# Residue replacements in a nanobody against a DUF3240 domain-containing protein

Target, a DUF3240 domain-containing protein: MIIITKIKFNVTLGLENSNWDLFCIEKELELDFIPDIEDIIEDNGLHFKIESRKFNILERYVTIYLKDYTLINDTVKKDVLKRMEDSGWYYRDPAAYKLLEL

Starting nanobody (both chains are numbered sequentially): QVQLVEYGGGSVQAGGYLRLSCVASGSISRILWIGWYRQAPGKERELVASISGNDRTYYADSVKGRFTISRDNAKNTVYLQMNSLKPEDTAVYYCAALAKEGPYPGYWGQGTQVTVSS

The predicted pose of the binder on its target:
């Protein structure tokens, strides 16, 4: 029996030195393994390091929090966001402020 | 410590408009989300509009097309433009902000009264 796990990646992005305009971007997929803390996730030429994992036992999914990703300027921001959007990442719904990491 | 202060509340006739401001001061760090809630007497507080980083916005169905949230990052200020106001928009409007490592359930302003008379 192959066990398929629902995984939601979450990363906080922001321009370097910006304290007012941070945002979360997320991606959901299914894997037959669960990446571990300090593993590197490569996606569309971008590299993210896993910081922590939260297991939702009742709904049977795992949220993987990636280390913050700093965007050094607006040009890099546009390139990174396009790559992420092209690869199925989506912005967290601003109505979904009920995050346990609060 | 972040402090939020609302401005721009008042009384207006139905069909009118108001613009609320939420000015943030203090040690502003890692703000992910700013929103406007409202609470009418005898009702539960409801999320009206919010804005997160990269100017992503949300509006409650009852205000879509009439209200617009925006921000001026240089002034640490968030605005709520309220057009085509209705008596059912009457409420105390609260500004709230969520920091990544801030207090639960966020930073809150004192509220500003909005009254729409028919």
């Amino acid at each position: 029996m192959i066990i398929i796990t629902k995984i939601k990646f979450n990363v906080t992005l922001g321009l370097e030195n910006s304290n007012w305009d941070l945002f979360c971007i997320e991606k959901e997929l299914e894997l037959d393994f669960i990446p571990d803390i300090e593993d590197i996730i490569e996606d569309n030429g971008l590299h993210f390091k896993i910081e922590s994992r939260k297991f939702n036992i009742l709904e049977r999914y795992v949220t993987i929090y990636l280390k913050d990703y700093t965007l050094i300027n607006d040009t890099v921001k546009k390139d990174v966001l396009k790559r992420m959007e092209d690869s199925g990442w989506y912005y967290r719904d601003p109505a979904a402020y009920k995050l346990l990491e609060l | 410590q972040v402090q939020l202060v609302e401005y721009g509340g008042g009384s207006v006739q139905a069909g009118g408009y108001l613009r609320l401001s939420c000015v943030a001061s203090g040690s502003i760090s890692r703000i992910l989300w700013i929103g406007w809630y409202r609470q009418a007497p005898g009702k539960e507080r409801e999320l009206v509009a919010s804005i997160s980083g990269n100017d992503r916005t949300y509006y409650a169905d009852s205000v879509k097309g009439r209200f617009t949230i925006s921000r001026d990052n240089a002034k640490n200020t968030v605005y709520l433009q309220m057009n085509s106001l209705k008596p059912e928009d009457t409420a105390v409007y609260y500004c709230a902000a969520l920091a990544k490592e801030g207090p639960y359930p966020g930073y809150w302003g004192q509220g500003t009264q909005v009254t729409v008379s028919s």

All structures and binding outcomes here come from computation, and none from experiment.

## W33I

With W33I in CDR1, the nanobody is predicted to bind more tightly than the starting design. Tryptophan lies against target P94 and Y97 and hydrogen-bonds to the P94 backbone. Isoleucine gives up that bond but keeps both neighbours and adds target L99, suggesting that nonpolar fit matters more here. This design becomes the running best.

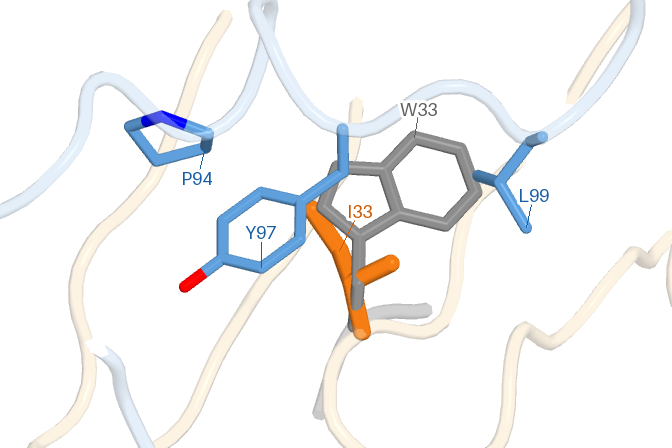
W33I, with the old side chain in gray, the new one in orange and target P94, Y97 and L99 in blue. Each close-up shows one of several predicted models, with close polar atoms joined by dashes; the text counts only contacts that most of the models share.

## Y104H

The CDR3 replacement Y104H leaves predicted binding about the same. Either ring only grazes target E101, so there is little to gain or lose locally. Binder L47 picks up a contact with target A95, but the running best stays as it is.

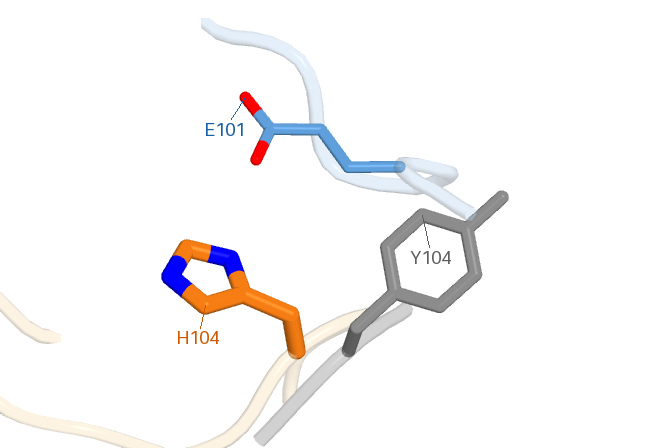
Y104H beside target E101.

## N54D

N54D, in CDR2, has an essentially neutral predicted effect and is not kept. Asparagine hydrogen-bonds to target K77 and Y91 and, through its backbone, to D21, whereas aspartate retains only the contact with target F23. New hydrogen bonds from binder R71 and N76 to target W20 may offset the losses.

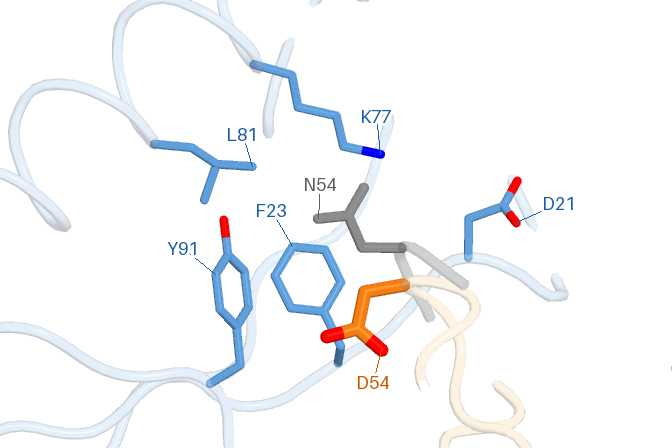
N54D among target D21, F23, K77, L81 and Y91.

## I34V, L98G, Y104I and P105K

The design combining I34V, L98G, Y104I and P105K is expected to be a stronger binder. V34 stays against target W20, G98 largely releases target L99, I104 settles on target Y97, and K105 only brushes target L102. Binder L32 also reaches target F23, and S50 bonds to the target P94 backbone, although backbone bonds to target N19 disappear. No single replacement can be credited, and all four enter the running best.

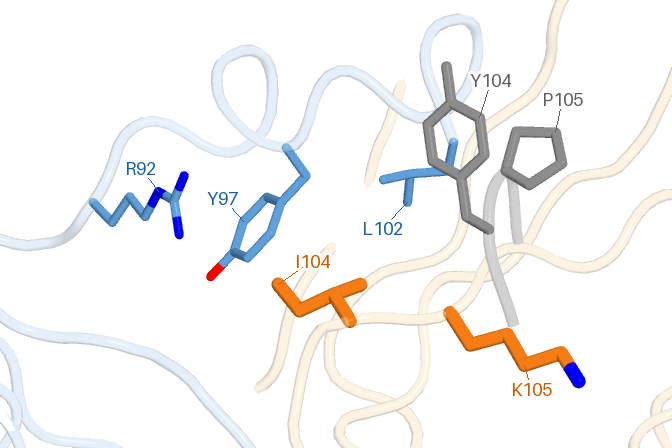
Y104I and P105K near target R92, Y97 and L102, with the old binder superposed on the new pose.

## G53I, R56I, I104Y and K105Y

Together, G53I, R56I, I104Y and K105Y have a strongly negative predicted effect. No reliable complex emerges, so the new contacts are unknown. In the running best, G53 makes a backbone hydrogen bond with target L22, while R56 and I104 rest on target Y91 and Y97. A branched side chain at 53 may obstruct that close backbone approach, though the other replacements could contribute.

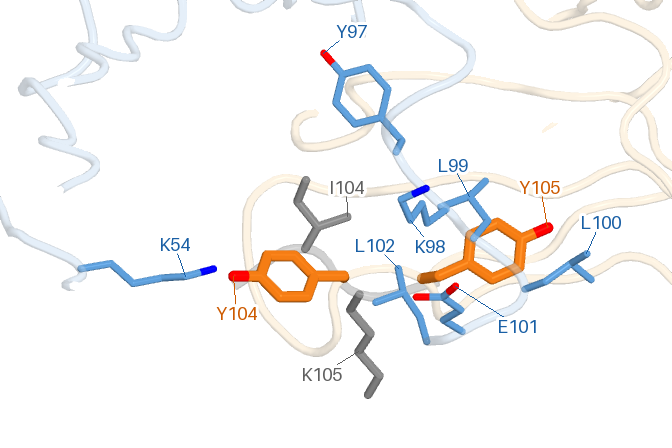
I104Y and K105Y near target Y97 through L102, with the variant superposed on the earlier pose.

## I33M, S52A, A99V and I104Y

Carrying I33M, S52A, A99V and I104Y, the nanobody is predicted to bind more weakly. M33 lacks isoleucine's contact with target P94, and residue 104 shifts from target Y97 to L99. A52 touches the target only lightly, and V99 has no consistent partner. Hydrogen bonds from binder S50 and N54 also vanish, so several losses may share responsibility.

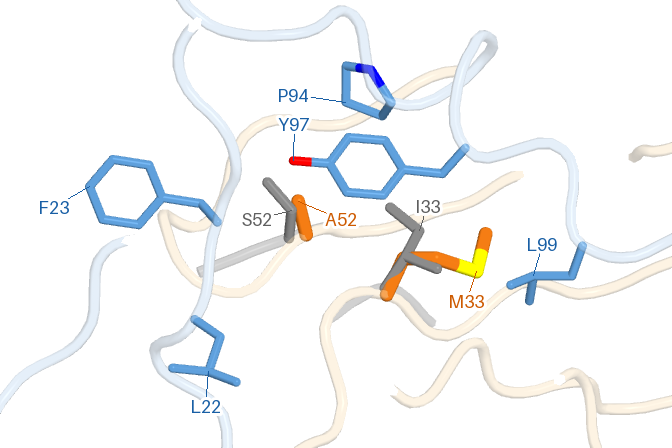
I33M and S52A with target L22, F23, P94, Y97 and L99.

## S29A

Predicted binding is practically unchanged by S29A in CDR1, and serine stays. Both small side chains merely skim the target loop around W20 and L22, which suggests that the hydroxyl contributes little.

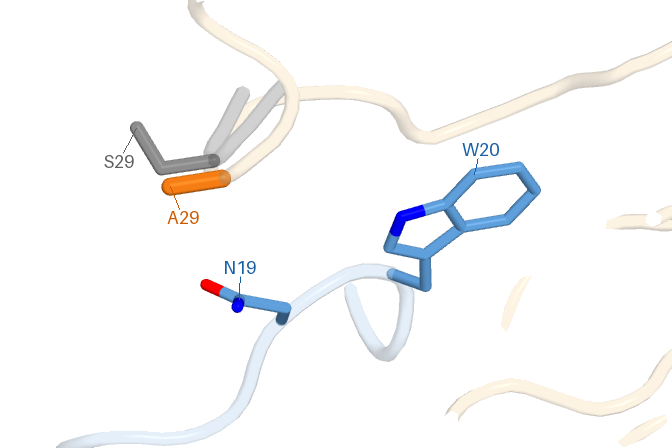
S29A next to target N19 and W20.

## I28M and G53F

The pair I28M and G53F is expected to make a much weaker binder. The nanobody cannot be placed on the target with confidence. Beforehand, I28 only grazes target W20, whereas G53 pairs its backbone with target L22. Crowding by phenylalanine is therefore the likelier cause, echoing the design with G53I, but neither design isolates position 53.

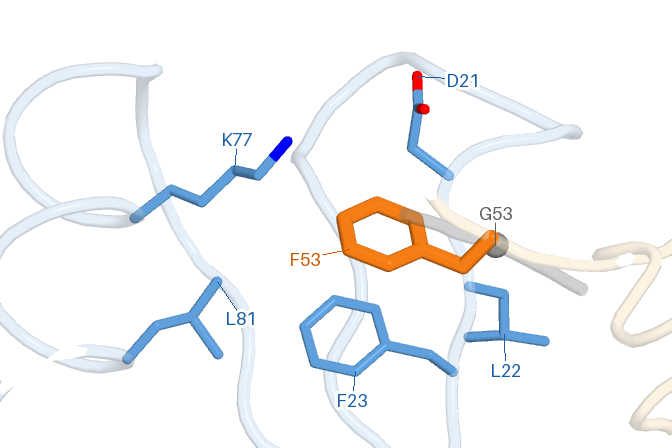
G53F with target D21, L22, F23, K77 and L81.

## T57I and G98V

For T57I with G98V, the predicted effect is negative. Binder residue 57 remains at the fringe of target P94. V98 gains packing against target L99, but binder I104 leaves target Y97 and binder L32 leaves target F23. Filling the space at 98 may thus displace more useful contacts nearby.

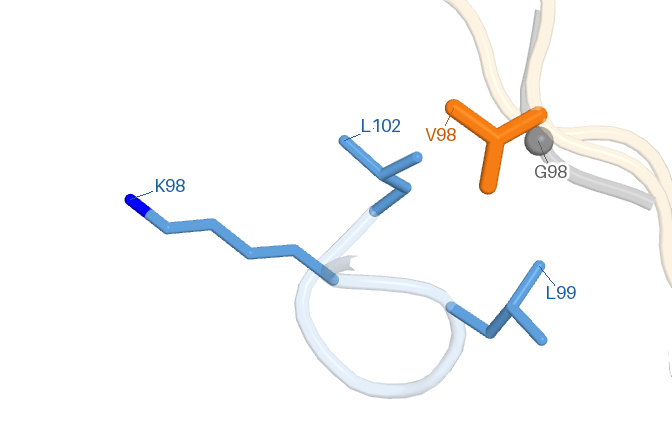
G98V beside target K98, L99 and L102.

## N54V

The N54V design is predicted to bind more weakly. Valine lies against target F23 and Y91 but cannot reproduce asparagine's hydrogen bonds to target K77 and Y91. Aspartate also loses those bonds, without penalty, so their absence is an incomplete explanation. The site may simply suit a polar side chain better than a branched nonpolar one.

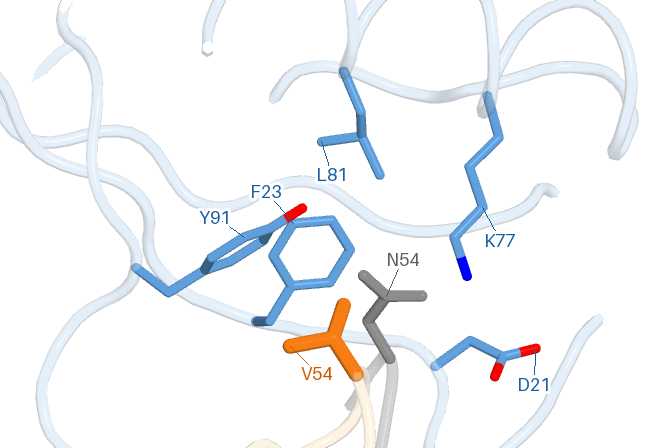
N54V among target D21, F23, K77, L81 and Y91.

## L32S and K100S

Introducing L32S and K100S has a large negative predicted effect, and no dependable binding mode is found. In the running best, L32 nestles among target L22, F23 and Y97, while K100 hydrogen-bonds to target T12 and forms a salt bridge with target D68. Serine is probably too small and polar for the first role, and it lacks the reach and charge for the second.

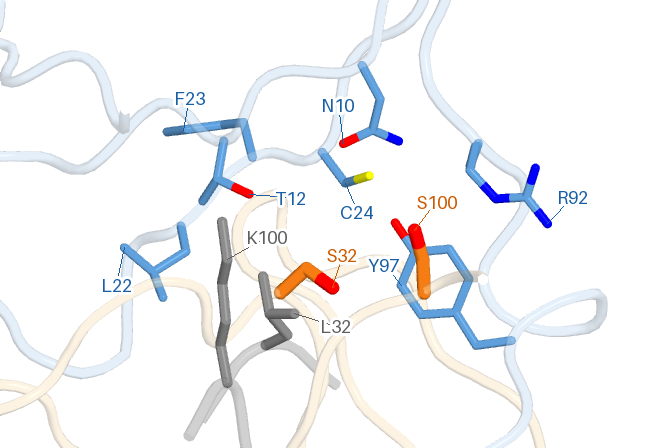
L32S and K100S with target residues including T12, L22, F23 and Y97.

## S29L, L32V, I104V and G106Y

S29L, L32V, I104V and G106Y yield what is expected to be a weaker binder. L29 gains target N19, and Y106 gains target K98 and L99. The shorter valines lose ground, however: V32 no longer reaches target F23, and V104 has no lasting contact. The added packing apparently fails to repay these losses.

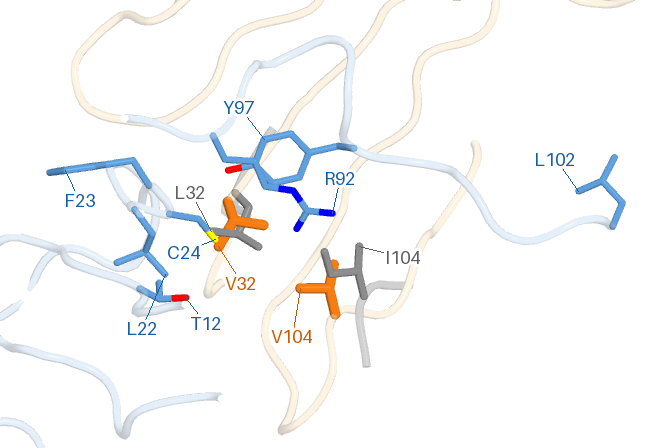
L32V and I104V near target L22, F23, Y97 and L102.

## G98R

With G98R alone, the nanobody is predicted to bind more weakly. Arginine bonds to the backbone of target K98 and leans on target L99. Yet binder L32 and I104 lose target F23 and Y97, as in the G98V design, and binder S50 loses its bond to target P94. This supports the inference that bulk at 98 disturbs the surrounding fit.

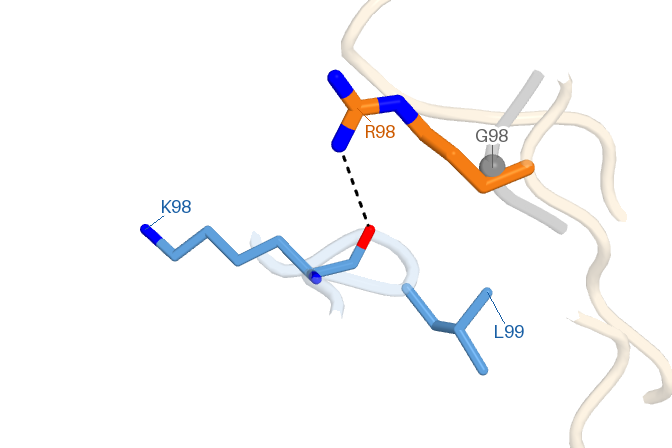
G98R beside target K98 and L99.

## S52A and A97V

For S52A with A97V, the predicted effect is positive, and both join the running best. Their own contacts are faint and do not explain the gain: A52 skims target L22, P94 and Y97, and V97 skims target W20 and L99. The benefit may be indirect, since the backbones of binder I28, R30 and I31 now hydrogen-bond to target N19. Meanwhile, binder N54 loses its bonds to target K77 and Y91.

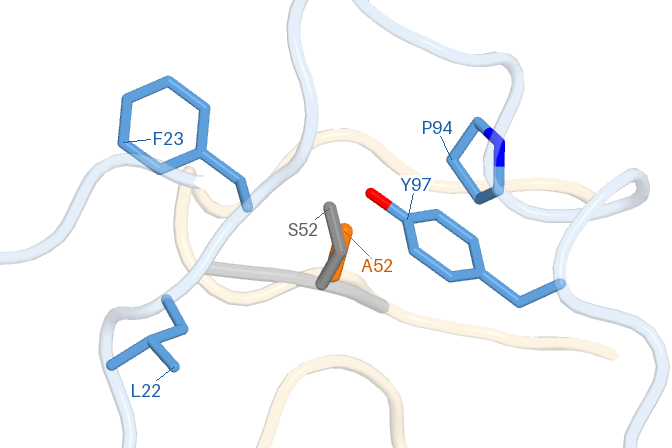
S52A with target L22, F23, P94 and Y97.

## I28R, L32S, I33V and K105R

The design with I28R, L32S, I33V and K105R is predicted to bind far more weakly. R28 loses the backbone bond to target N19 and the packing against W20. S32 keeps only target L22, V33 keeps only target Y97, and R105 finds no stable partner. Erosion of the nonpolar face of CDR1 plausibly accounts for the drop.

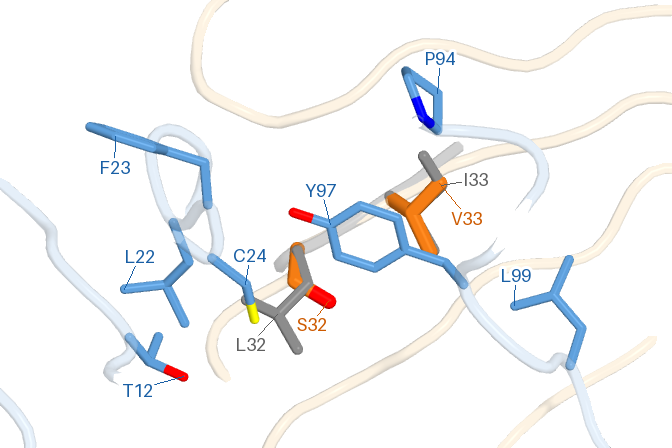
L32S and I33V near target L22, F23, P94, Y97 and L99.

## I28P, I31M, V34I and V97F

Combining I28P, I31M, V34I and V97F has a negative predicted effect. All four new side chains contact target W20. However, proline lacks an amide hydrogen and loses the backbone bond to target N19, and M31 keeps its backbone bonds but no longer rests against N19. Those losses, or crowding around W20, may be responsible.

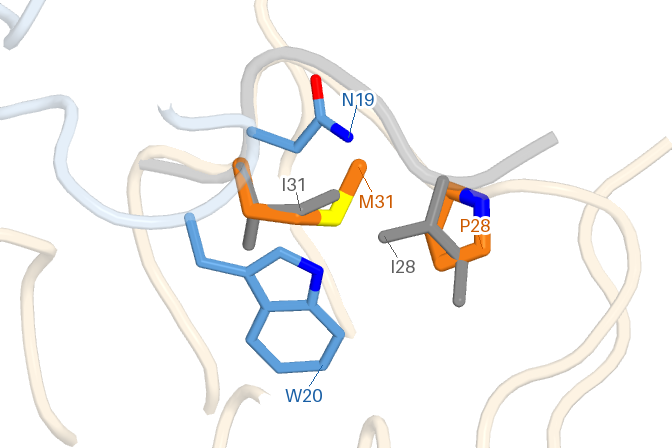
I31M and I28P beside target N19 and W20.

## I33V and A99V

With I33V and A99V, the nanobody is expected to be a weaker binder. V33 holds target Y97 and L99 but misses P94, and binder I31 loses its backbone bond with target L22. Residue 99 of the binder still makes no regular contact. The P94 loss recalls I33M, although both designs include A99V, which could act indirectly.

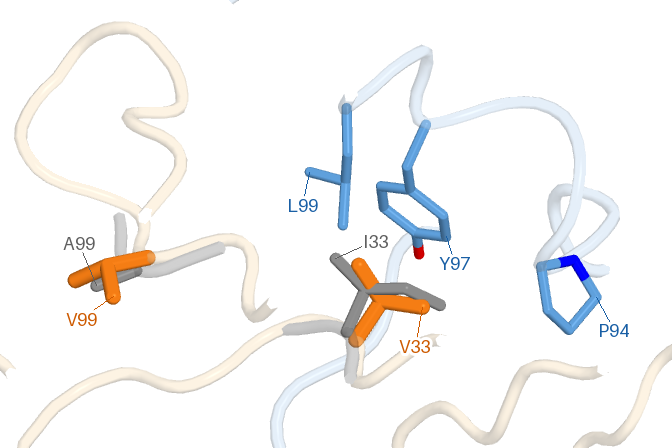
I33V and A99V with target P94, Y97 and L99.

## The final design and what the target favors

The overall best design carries W33I, I34V, S52A, A97V, L98G, Y104I and P105K. It has a confidently modelled interface and is predicted to bind far more tightly than the start.

Final sequence: QVQLVEYGGGSVQAGGYLRLSCVASGSISRILIVGWYRQAPGKERELVASIAGNDRTYYADSVKGRFTISRDNAKNTVYLQMNSLKPEDTAVYYCAVGAKEGPIKGYWGQGTQVTVSS

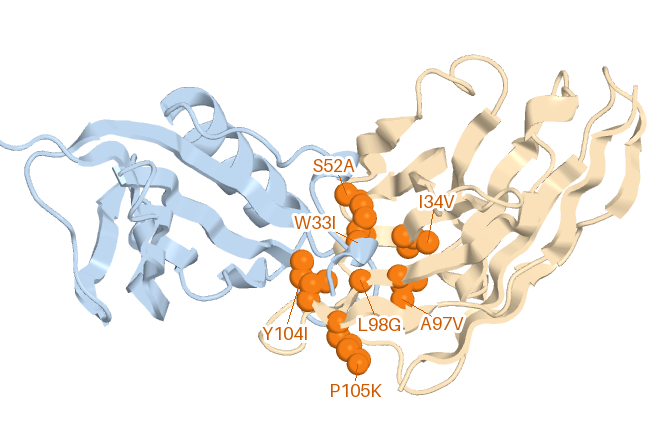
The whole final complex, with the target in pale blue, the binder in pale orange and the side chains that differ from the start as orange spheres.

The predictions favor an aliphatic CDR1: I28, I31 and V34 around target W20, L32 against target L22, F23 and Y97, and I33 across target P94, Y97 and L99. Backbone hydrogen bonds from CDR1 and G53 secure the target loop at N19 and L22. Positive side chains meet its nearby acids, with binder R30 and K100 at target D68 and binder R71 at target D21. The binder aromatics Y37, Y58 and W108 cover the helical target residues P94, A95, L99 and L100.

The predictions also favor glycine at binder positions 53 and 98 and a polar residue at 54. They disfavor arginine at 98 and valine at 54 and, on evidence from combined replacements only, bulk at 53, shorter side chains at 32 or 33, and loss of the charge at 100. Extra contacts appear to offer little when they cost the packing on target F23 and Y97.